How can a small protein grip a surface where exposed strand edges need hydrogen-bond partners and hydrophobic side chains lie among charged ones? This site on bacterial desulfoferrodoxin poses that problem. All structures here are computed, so every effect on binding is a prediction rather than a measurement.

Target sequence: MMRRNQLYACEHCGNIVEIIQAGGPTVRCCGQAMTLLEENTRDASREKHVPVVAEADGGIRVSVGETAHPMTEEHWIPWIEVTQGATILRKHLLPGEKPEAFFAGITGPVVARAYCNLHGHWTRG

Starting binder: RPAERRERYSENGYEFEATPFGVVARRPGFAFRVLFTDPHRLSVPLEVESAEGTRRLNVRRVPRRQ

Predicted starting complex, target first:
Amino acid sequence: MMRRNQLYACEHCGNIVEIIQAGGPTVRCCGQAMTLLEENTRDASREKHVPVVAEADGGIRVSVGETAHPMTEEHWIPWIEVTQGATILRKHLLPGEKPEAFFAGITGPVVARAYCNLHGHWTRG
Amino acid sequence: RPAERRERYSENGYEFEATPFGVVARRPGFAFRVLFTDPHRLSVPLEVESAEGTRRLNVRRVPRRQ
């Protein structure tokens, strides 16, 4: 059953479905069932995937990760997000950009998440 | 600051709100967002299965650049 805040990936085209309001329905893509993305569970380098959060310049800077993640057309970070209470902010990235995001006006503890198109979902906090 | 392009449309019982980066699809009791990871792909065909049967949707985003 698809649940709120879960991310599902299409194994064929790579597009992602995020559940906003759960019900009974499920989503299929490209004629196939979608795969639940579990956070921090892929066998991949944590140093390149777990977000690093720093407070600076009147906001929160999130880098992916302690060692910069690749940002090629074939292997990259499509977005970075932070959650604080009811607030969710997401910065979409393109191949060739730095794997980082700055969220102005946010202070204090956050949950930071990043998605890697090959290695799934990664969280700090 | 930058005006984000938004388009709204309806298809097969769902209301859609599209931006260059993704599309929110909503109906009573169920809502989801499609996050486009391929910068060149403009649409994705989806099926939504429920107790009422299967609905086919052509989810399309706003192009990122002209």

Each step alters the parent, the best design so far. Target residues are marked as such; all others are the binder's.

What does p.Gly29His + p.Val34Met do? Loop residue Gly29 grazes target Gln21, Ala22 and Gly23, while Val34, on strand 4, brushes target Ile16 and Val17.

Result: Predicted binding is about the same, and the parent stays. Met34 rests against target Asn15 and Val17 to no evident advantage, and His29 remains peripheral.

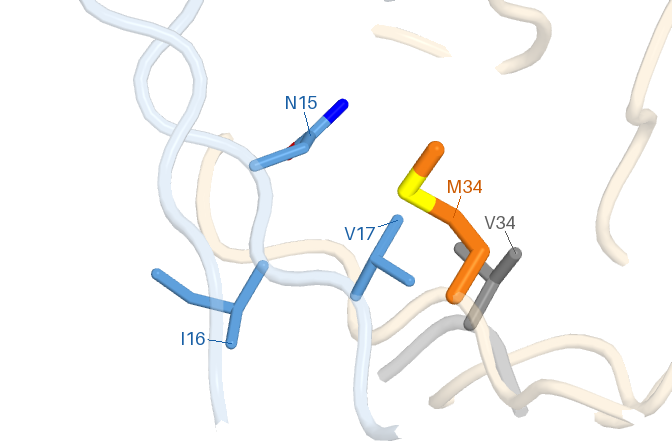
The replacement p.Val34Met, old side chain gray and new orange, with target Asn15, Ile16 and Val17 in blue. The close-ups each come from a single predicted structure, whose polar contacts are dashed; the description keeps to bonds found in a majority of the models.

What about p.Phe21Asp + p.Thr37Pro, in loops that touch target His92 and Pro78, respectively?

Result: The pair leaves predicted binding essentially unchanged and is dropped. Asp21 forms a salt bridge with target Arg90, and Pro37 meets target Asn15, Ile16, Pro78 and Trp79. These gains may merely offset the lost aromatic contact.

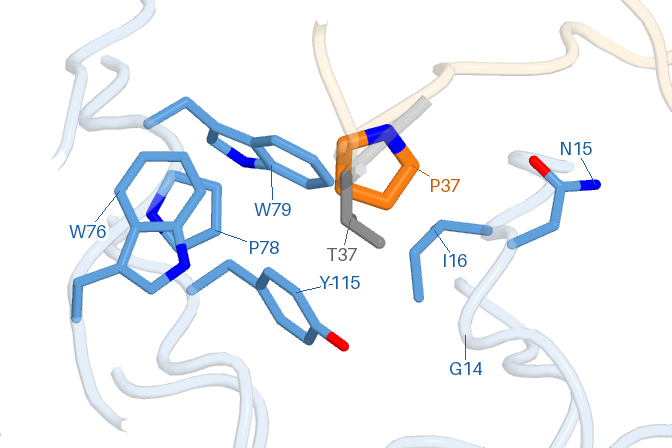
Here p.Thr37Pro appears with target residues including Asn15, Ile16, Pro78 and Trp79.

How does strand 5 take p.Glu47Asp + p.Glu49Val? Glu47 makes a backbone hydrogen bond and a salt bridge with target Arg28. Glu49 lies against that arginine and pairs with the backbone of target Thr26.

Result: Modelled binding holds level, so the parent remains. Both backbone bonds survive, but the salt bridge goes, probably because aspartate is shorter.

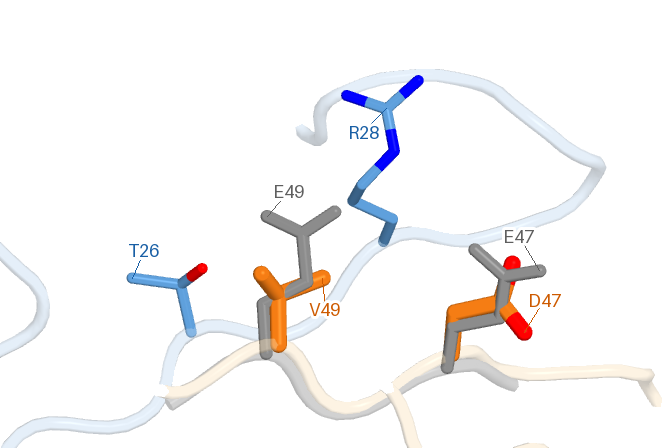
The pair p.Glu47Asp + p.Glu49Val beside target Thr26 and Arg28.

What if p.Glu49Val + p.Val62Pro + p.Arg64Leu changes both strand and tail? Glu49 touches target Thr26 and Arg28, Val62 has no lasting target contact, and Arg64 only skims target Leu94.

Result: Little changes in predicted binding, and nothing is kept. Val49 preserves the glutamate's contacts, while neither new tail residue engages the target.

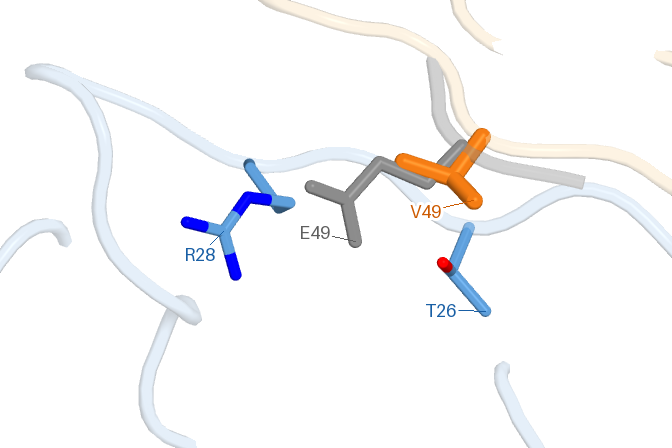
A view of p.Glu49Val with target Thr26 and Arg28.

What follows from p.Pro45Asp + p.Arg65Phe? Pro45, on strand 5, grazes target Cys29, and Arg65, in the tail, has no steady partner on the target.

Result: The pair is predicted to improve binding and becomes the parent. Neither residue gains a contact, and Phe32 loses target Ile19, so contacts do not explain it. Removing proline restores a backbone NH and might help the strand, but neither replacement is tested alone.

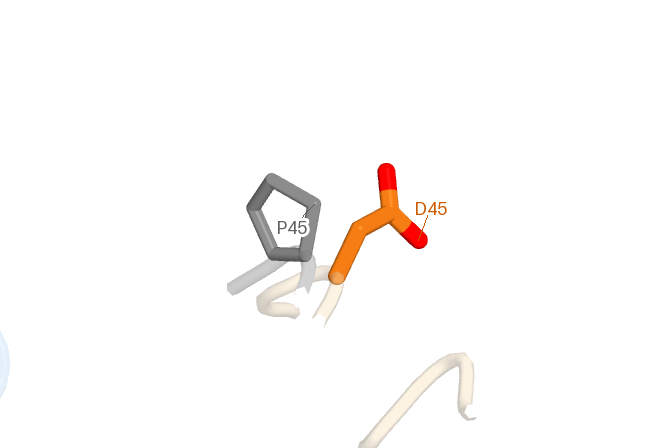
The site of p.Pro45Asp, with no target residue near enough to draw.

How does this parent respond to p.Glu11Ala + p.Glu49Val? Glu11, on strand 1, is outside the interface, whereas Glu49 touches target Thr26 and Arg28.

Result: The combination is predicted to impair binding and is discarded. Val49 keeps both contacts. Elsewhere Val44 leaves target Asn15, while Thr37 gains target Gly14 and Phe32 regains target Ile19, leaving the cause unclear.

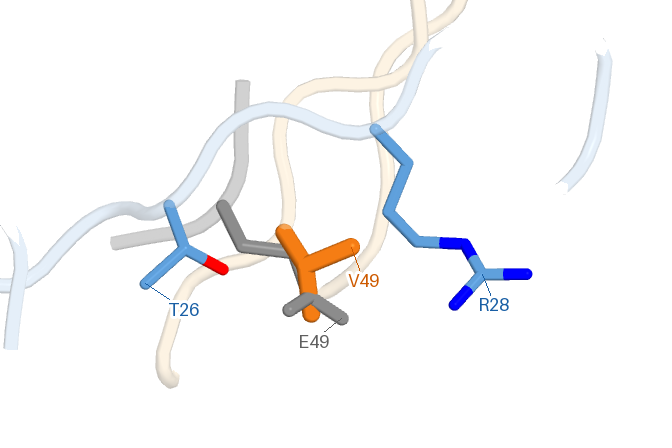
Target Thr26 and Arg28 alongside p.Glu49Val.

What does p.Glu47Asp + p.Glu49Val do in this parent, where the glutamates still face target Arg28 and Thr26?

Result: This time it is predicted to impair binding, and the parent stands. The backbone bonds persist, but the salt bridge and the contact of Val44 with target Asn15 disappear. Tolerance of a replacement apparently depends on the surrounding sequence.

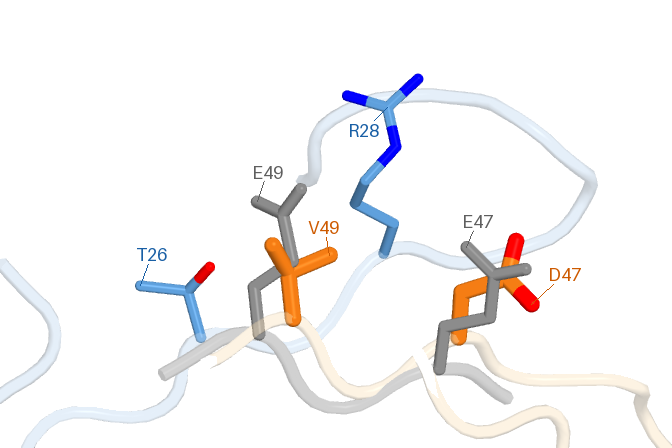
Target Thr26 and Arg28 with p.Glu47Asp + p.Glu49Val.

And p.Glu47Asp + p.Glu49Val + p.Arg56His, which adds a strand 6 position with no stable target contact?

Result: This too is predicted to impair binding and is set aside. His56 stays off the interface and the salt bridge is again missing, so the shared pair is the likelier cause.

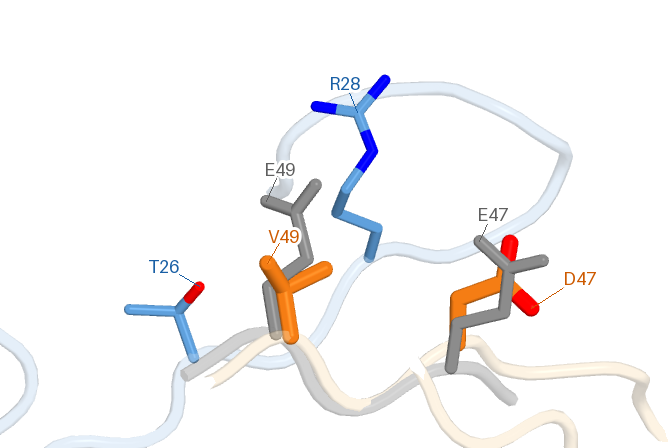
The replacements p.Glu47Asp + p.Glu49Val near target Thr26 and Arg28.

What comes of p.Gly22Thr + p.Glu49Val? Gly22, on strand 3, makes no lasting target contact, while Glu49 adjoins target Thr26 and Arg28.

Result: Predicted binding roughly matches that of the parent, which stays. Thr22 brushes target His92 and Phe21 gains target Leu94, perhaps balancing a cost of Val49.

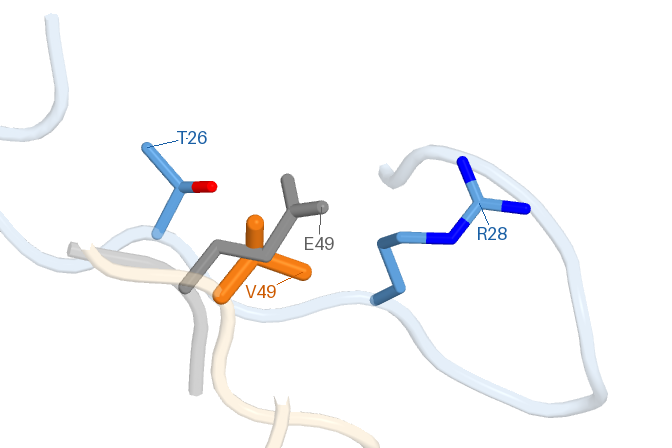
A close-up of p.Glu49Val with target Thr26 and Arg28.

How does p.Arg27Gln + p.Glu47Asp fare? Arg27, on strand 3, has no lasting hold on the target, and Glu47 bridges to target Arg28.

Result: It is predicted to impair binding and is dropped. Gln27 stays clear of the target, Asp47 keeps only the backbone bond, and Thr37 leaves target Pro78. The missing bridge may contribute.

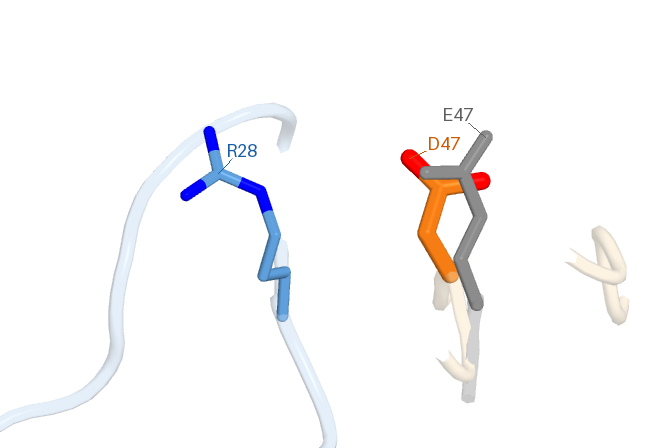
The replacement p.Glu47Asp beside target Arg28.

What about p.Gly22Thr + p.Glu47Asp + p.Glu49Val? Gly22 lies off the interface, Glu47 bridges to target Arg28, and Glu49 touches that arginine and target Thr26.

Result: Computed binding is about level, and the parent is retained. Strand 5 keeps both backbone bonds and loses the bridge, while Thr22 settles against target His92 and Phe21 reaches target Leu94. Since the strand 5 pair alone fares worse in this parent, the comparison isolates a benefit of Thr22, plausibly from that added packing.

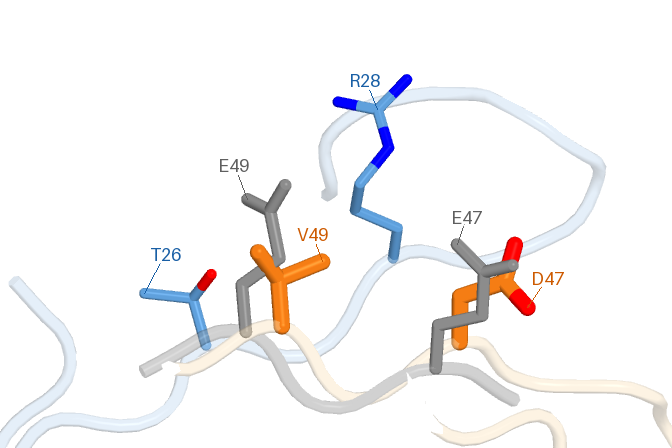
A view of p.Glu47Asp + p.Glu49Val with target Thr26 and Arg28.

What happens with two leucines on strand 5, p.Asp45Leu + p.Glu49Leu? Asp45 skims target Cys29, and Glu49 contacts target Thr26 and Arg28.

Result: They are predicted to impair binding greatly and are rejected. The binder shifts, with Leu45 against target Cys13 and Cys30 and Leu49 detached. A new hydrophobic contact may draw the strand away from its pairing.

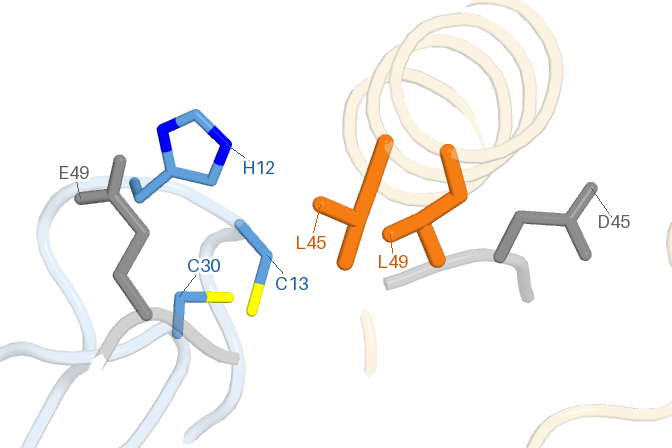
The pair p.Asp45Leu + p.Glu49Leu in superimposed binders, with target His12, Cys13 and Cys30.

What does p.Glu47Asp + p.Glu49Val + p.Phe65Leu do? The glutamates face target Arg28 and Thr26, while Phe65, in the tail, has no lasting target contact.

Result: It is predicted to impair binding and is not kept. Leu65 makes no steady contact either, and the salt bridge is absent, as with the strand 5 pair alone.

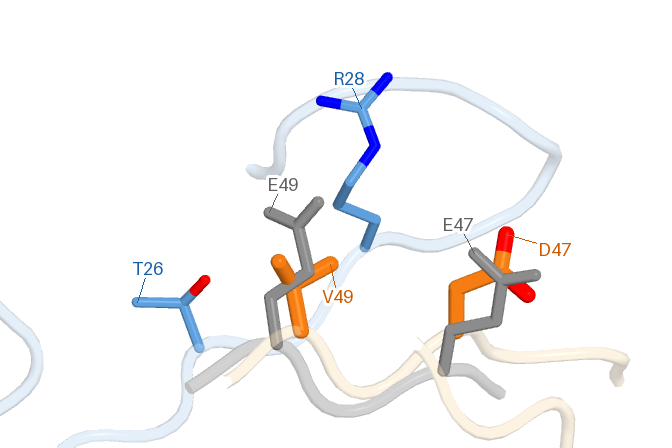
Target Thr26 and Arg28 next to p.Glu47Asp + p.Glu49Val.

What of p.Gly29Gln + p.Arg41His + p.Leu46Lys? Gly29 grazes target Gln21 to Gly23, loop residue Arg41 hydrogen-bonds to target Asn15, and Leu46, on strand 5, covers target Val27 and Cys29.

Result: This set is predicted to impair binding severely, so the parent stays. Gln29 remains peripheral, and His41 and Lys46 lose contact. As the binder moves, Glu47 gives up its backbone bond and Leu35 no longer packs against target Ile16. Lysine's charge probably suits the hydrophobic patch poorly, though its effect is not isolated.

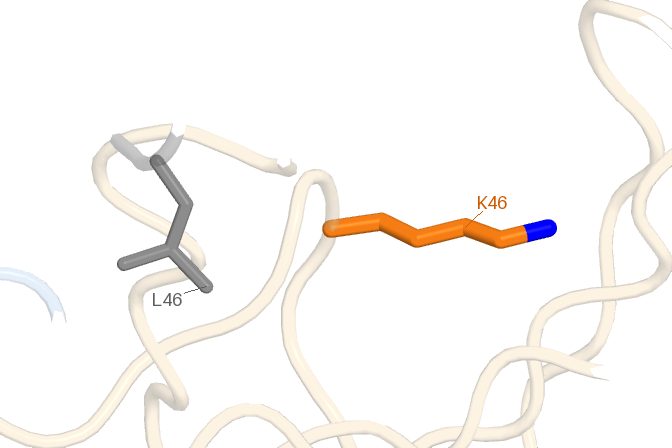
The site of p.Leu46Lys in superimposed binders, with no target residue near enough to draw.

How does p.Gly29Ala + p.Leu35Ile behave? Gly29 is at the rim, while Leu35, on strand 4, pairs with the backbone of target Ile16 and lies against target Ile16, Trp79 and Arg90.

Result: It is predicted to impair binding and is discarded. Ala29 adds no contact, and Ile35 keeps the backbone bond but misses target Arg90. Branching nearer the backbone may fit less well.

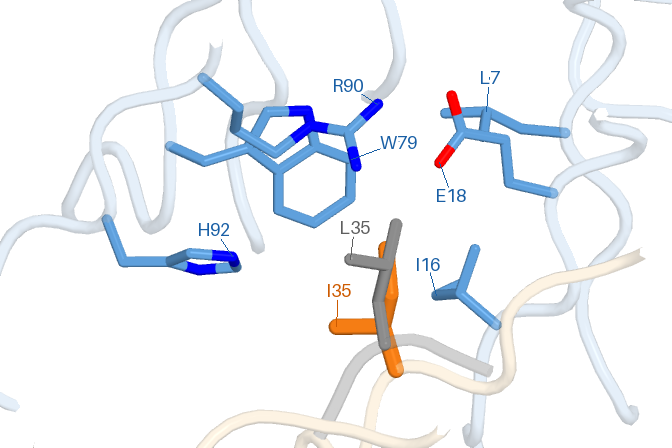
The replacement p.Leu35Ile among target residues including Ile16, Trp79 and Arg90.

What about p.Leu35Thr + p.Arg41Phe, changing that same leucine and the arginine bonded to target Asn15?

Result: The pair is predicted to impair binding sharply and is dropped. No reliable arrangement of the complex emerges, so new contacts cannot be assigned. Losing both hydrophobic bulk at 35 and a hydrogen-bond donor at 41 is a plausible cause.

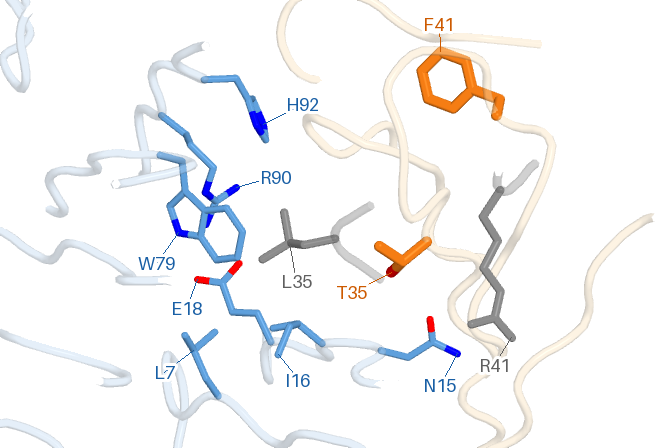
The pair p.Leu35Thr + p.Arg41Phe overlaid on the parent, with target residues including Asn15, Ile16 and Trp79.

What does p.Pro2Leu + p.Gly22Thr + p.Arg27Gln bring? None of these positions, one near the amino terminus and two on strand 3, steadily touches the target.

Result: The trio is predicted to improve binding and becomes the parent. Thr22 meets target His92, Leu2 brushes target Leu94, Phe21 packs against that target leucine, and Phe30 and Phe32 gain target Ile19. The earlier comparison supports a role for Thr22, but the shares here are unresolved.

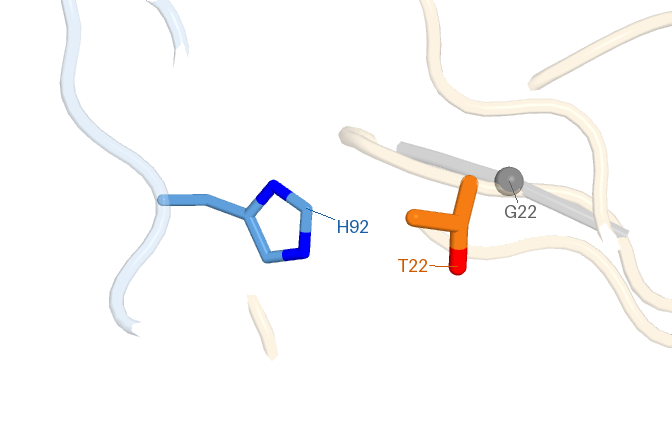
The replacement p.Gly22Thr with target His92.

What follows from p.Ala31Trp + p.Arg33Ile + p.Glu49His? On strand 4, Ala31 makes backbone bonds with target Ile20 and Gln21, and Arg33 forms a salt bridge with target Glu18, close to the like charge of target Arg90. Glu49 now bridges to target Arg28.

Result: Together they are predicted to impair binding, and the parent stays. The backbone bonds hold and Trp31 adds a hydrogen bond to target Gln21, but losing both salt bridges may outweigh that gain and any relief of repulsion.

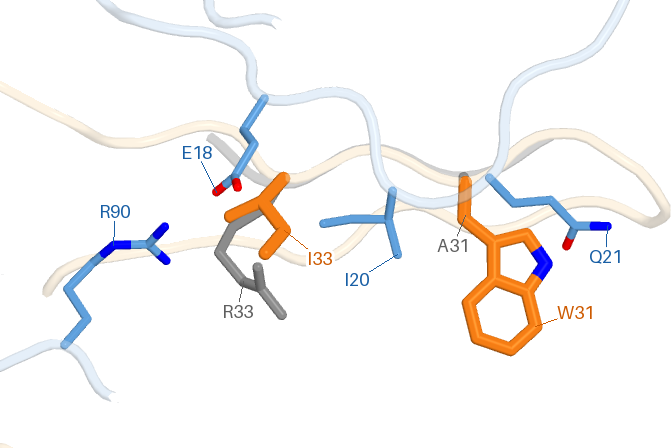
The pair p.Ala31Trp + p.Arg33Ile with target Glu18, Ile20, Gln21 and Arg90.

How does p.Phe30Gln + p.Pro39Met + p.Glu47Asp fare? Phe30, on strand 4, covers target Ile19, Ala22, Pro25 and Val27. Loop residue Pro39 touches target Glu73, Trp76 and Pro95, and Glu47 now has only its backbone bond to target Arg28.

Result: The set is predicted to impair binding and is not adopted. Gln30 hydrogen-bonds to the backbone of target Gly23 and Pro25, Met39 moves to target Leu94, and Asp47 keeps its bond. The new polar contacts probably fail to repay the lost packing.

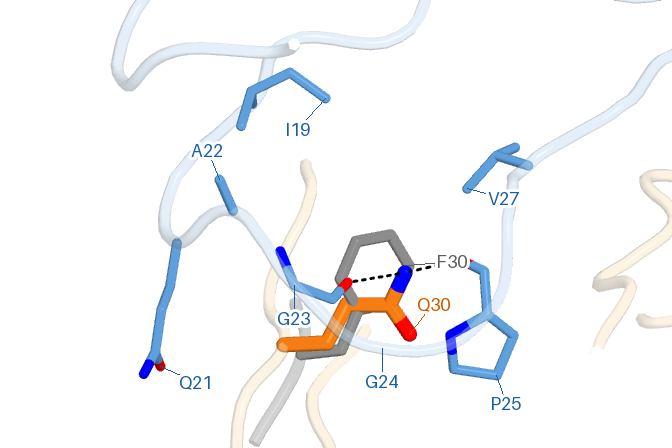
The replacement p.Phe30Gln with target residues including Ile19, Gly23, Pro25 and Val27.

The best design carries p.Pro2Leu + p.Gly22Thr + p.Arg27Gln + p.Pro45Asp + p.Arg65Phe, a set predicted to improve binding greatly over the start.

Final binder: RLAERRERYSENGYEFEATPFTVVARQPGFAFRVLFTDPHRLSVDLEVESAEGTRRLNVRRVPRFQ

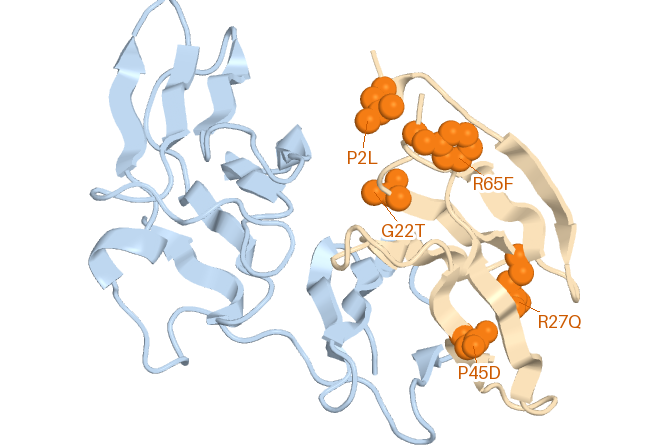
The final complex, target pale blue and binder pale orange, with side chains that differ from the start as orange spheres.

What, then, does this target want? The predictions favor two strands paired with its backbone, through binder positions 31, 33 and 35 and positions 47 and 49. Around them they favor hydrophobic cover: aromatic Phe30 and Phe32 over target Ile19 and Val27, Leu35 on target Ile16 and Trp79, and Leu46 on target Val27 and Cys29. Threonine at 22, beside Phe21, extends the packing at target His92 and has the clearest individual support.

They also favor complementary charges, with Arg33 facing target Glu18 and glutamates at 47 and 49 near target Arg28. Although the evidence comes from combined replacements, it argues against polar or charged side chains at 30, 35 and 46, beta-branching at 35, and leucines at 45 and 49 together.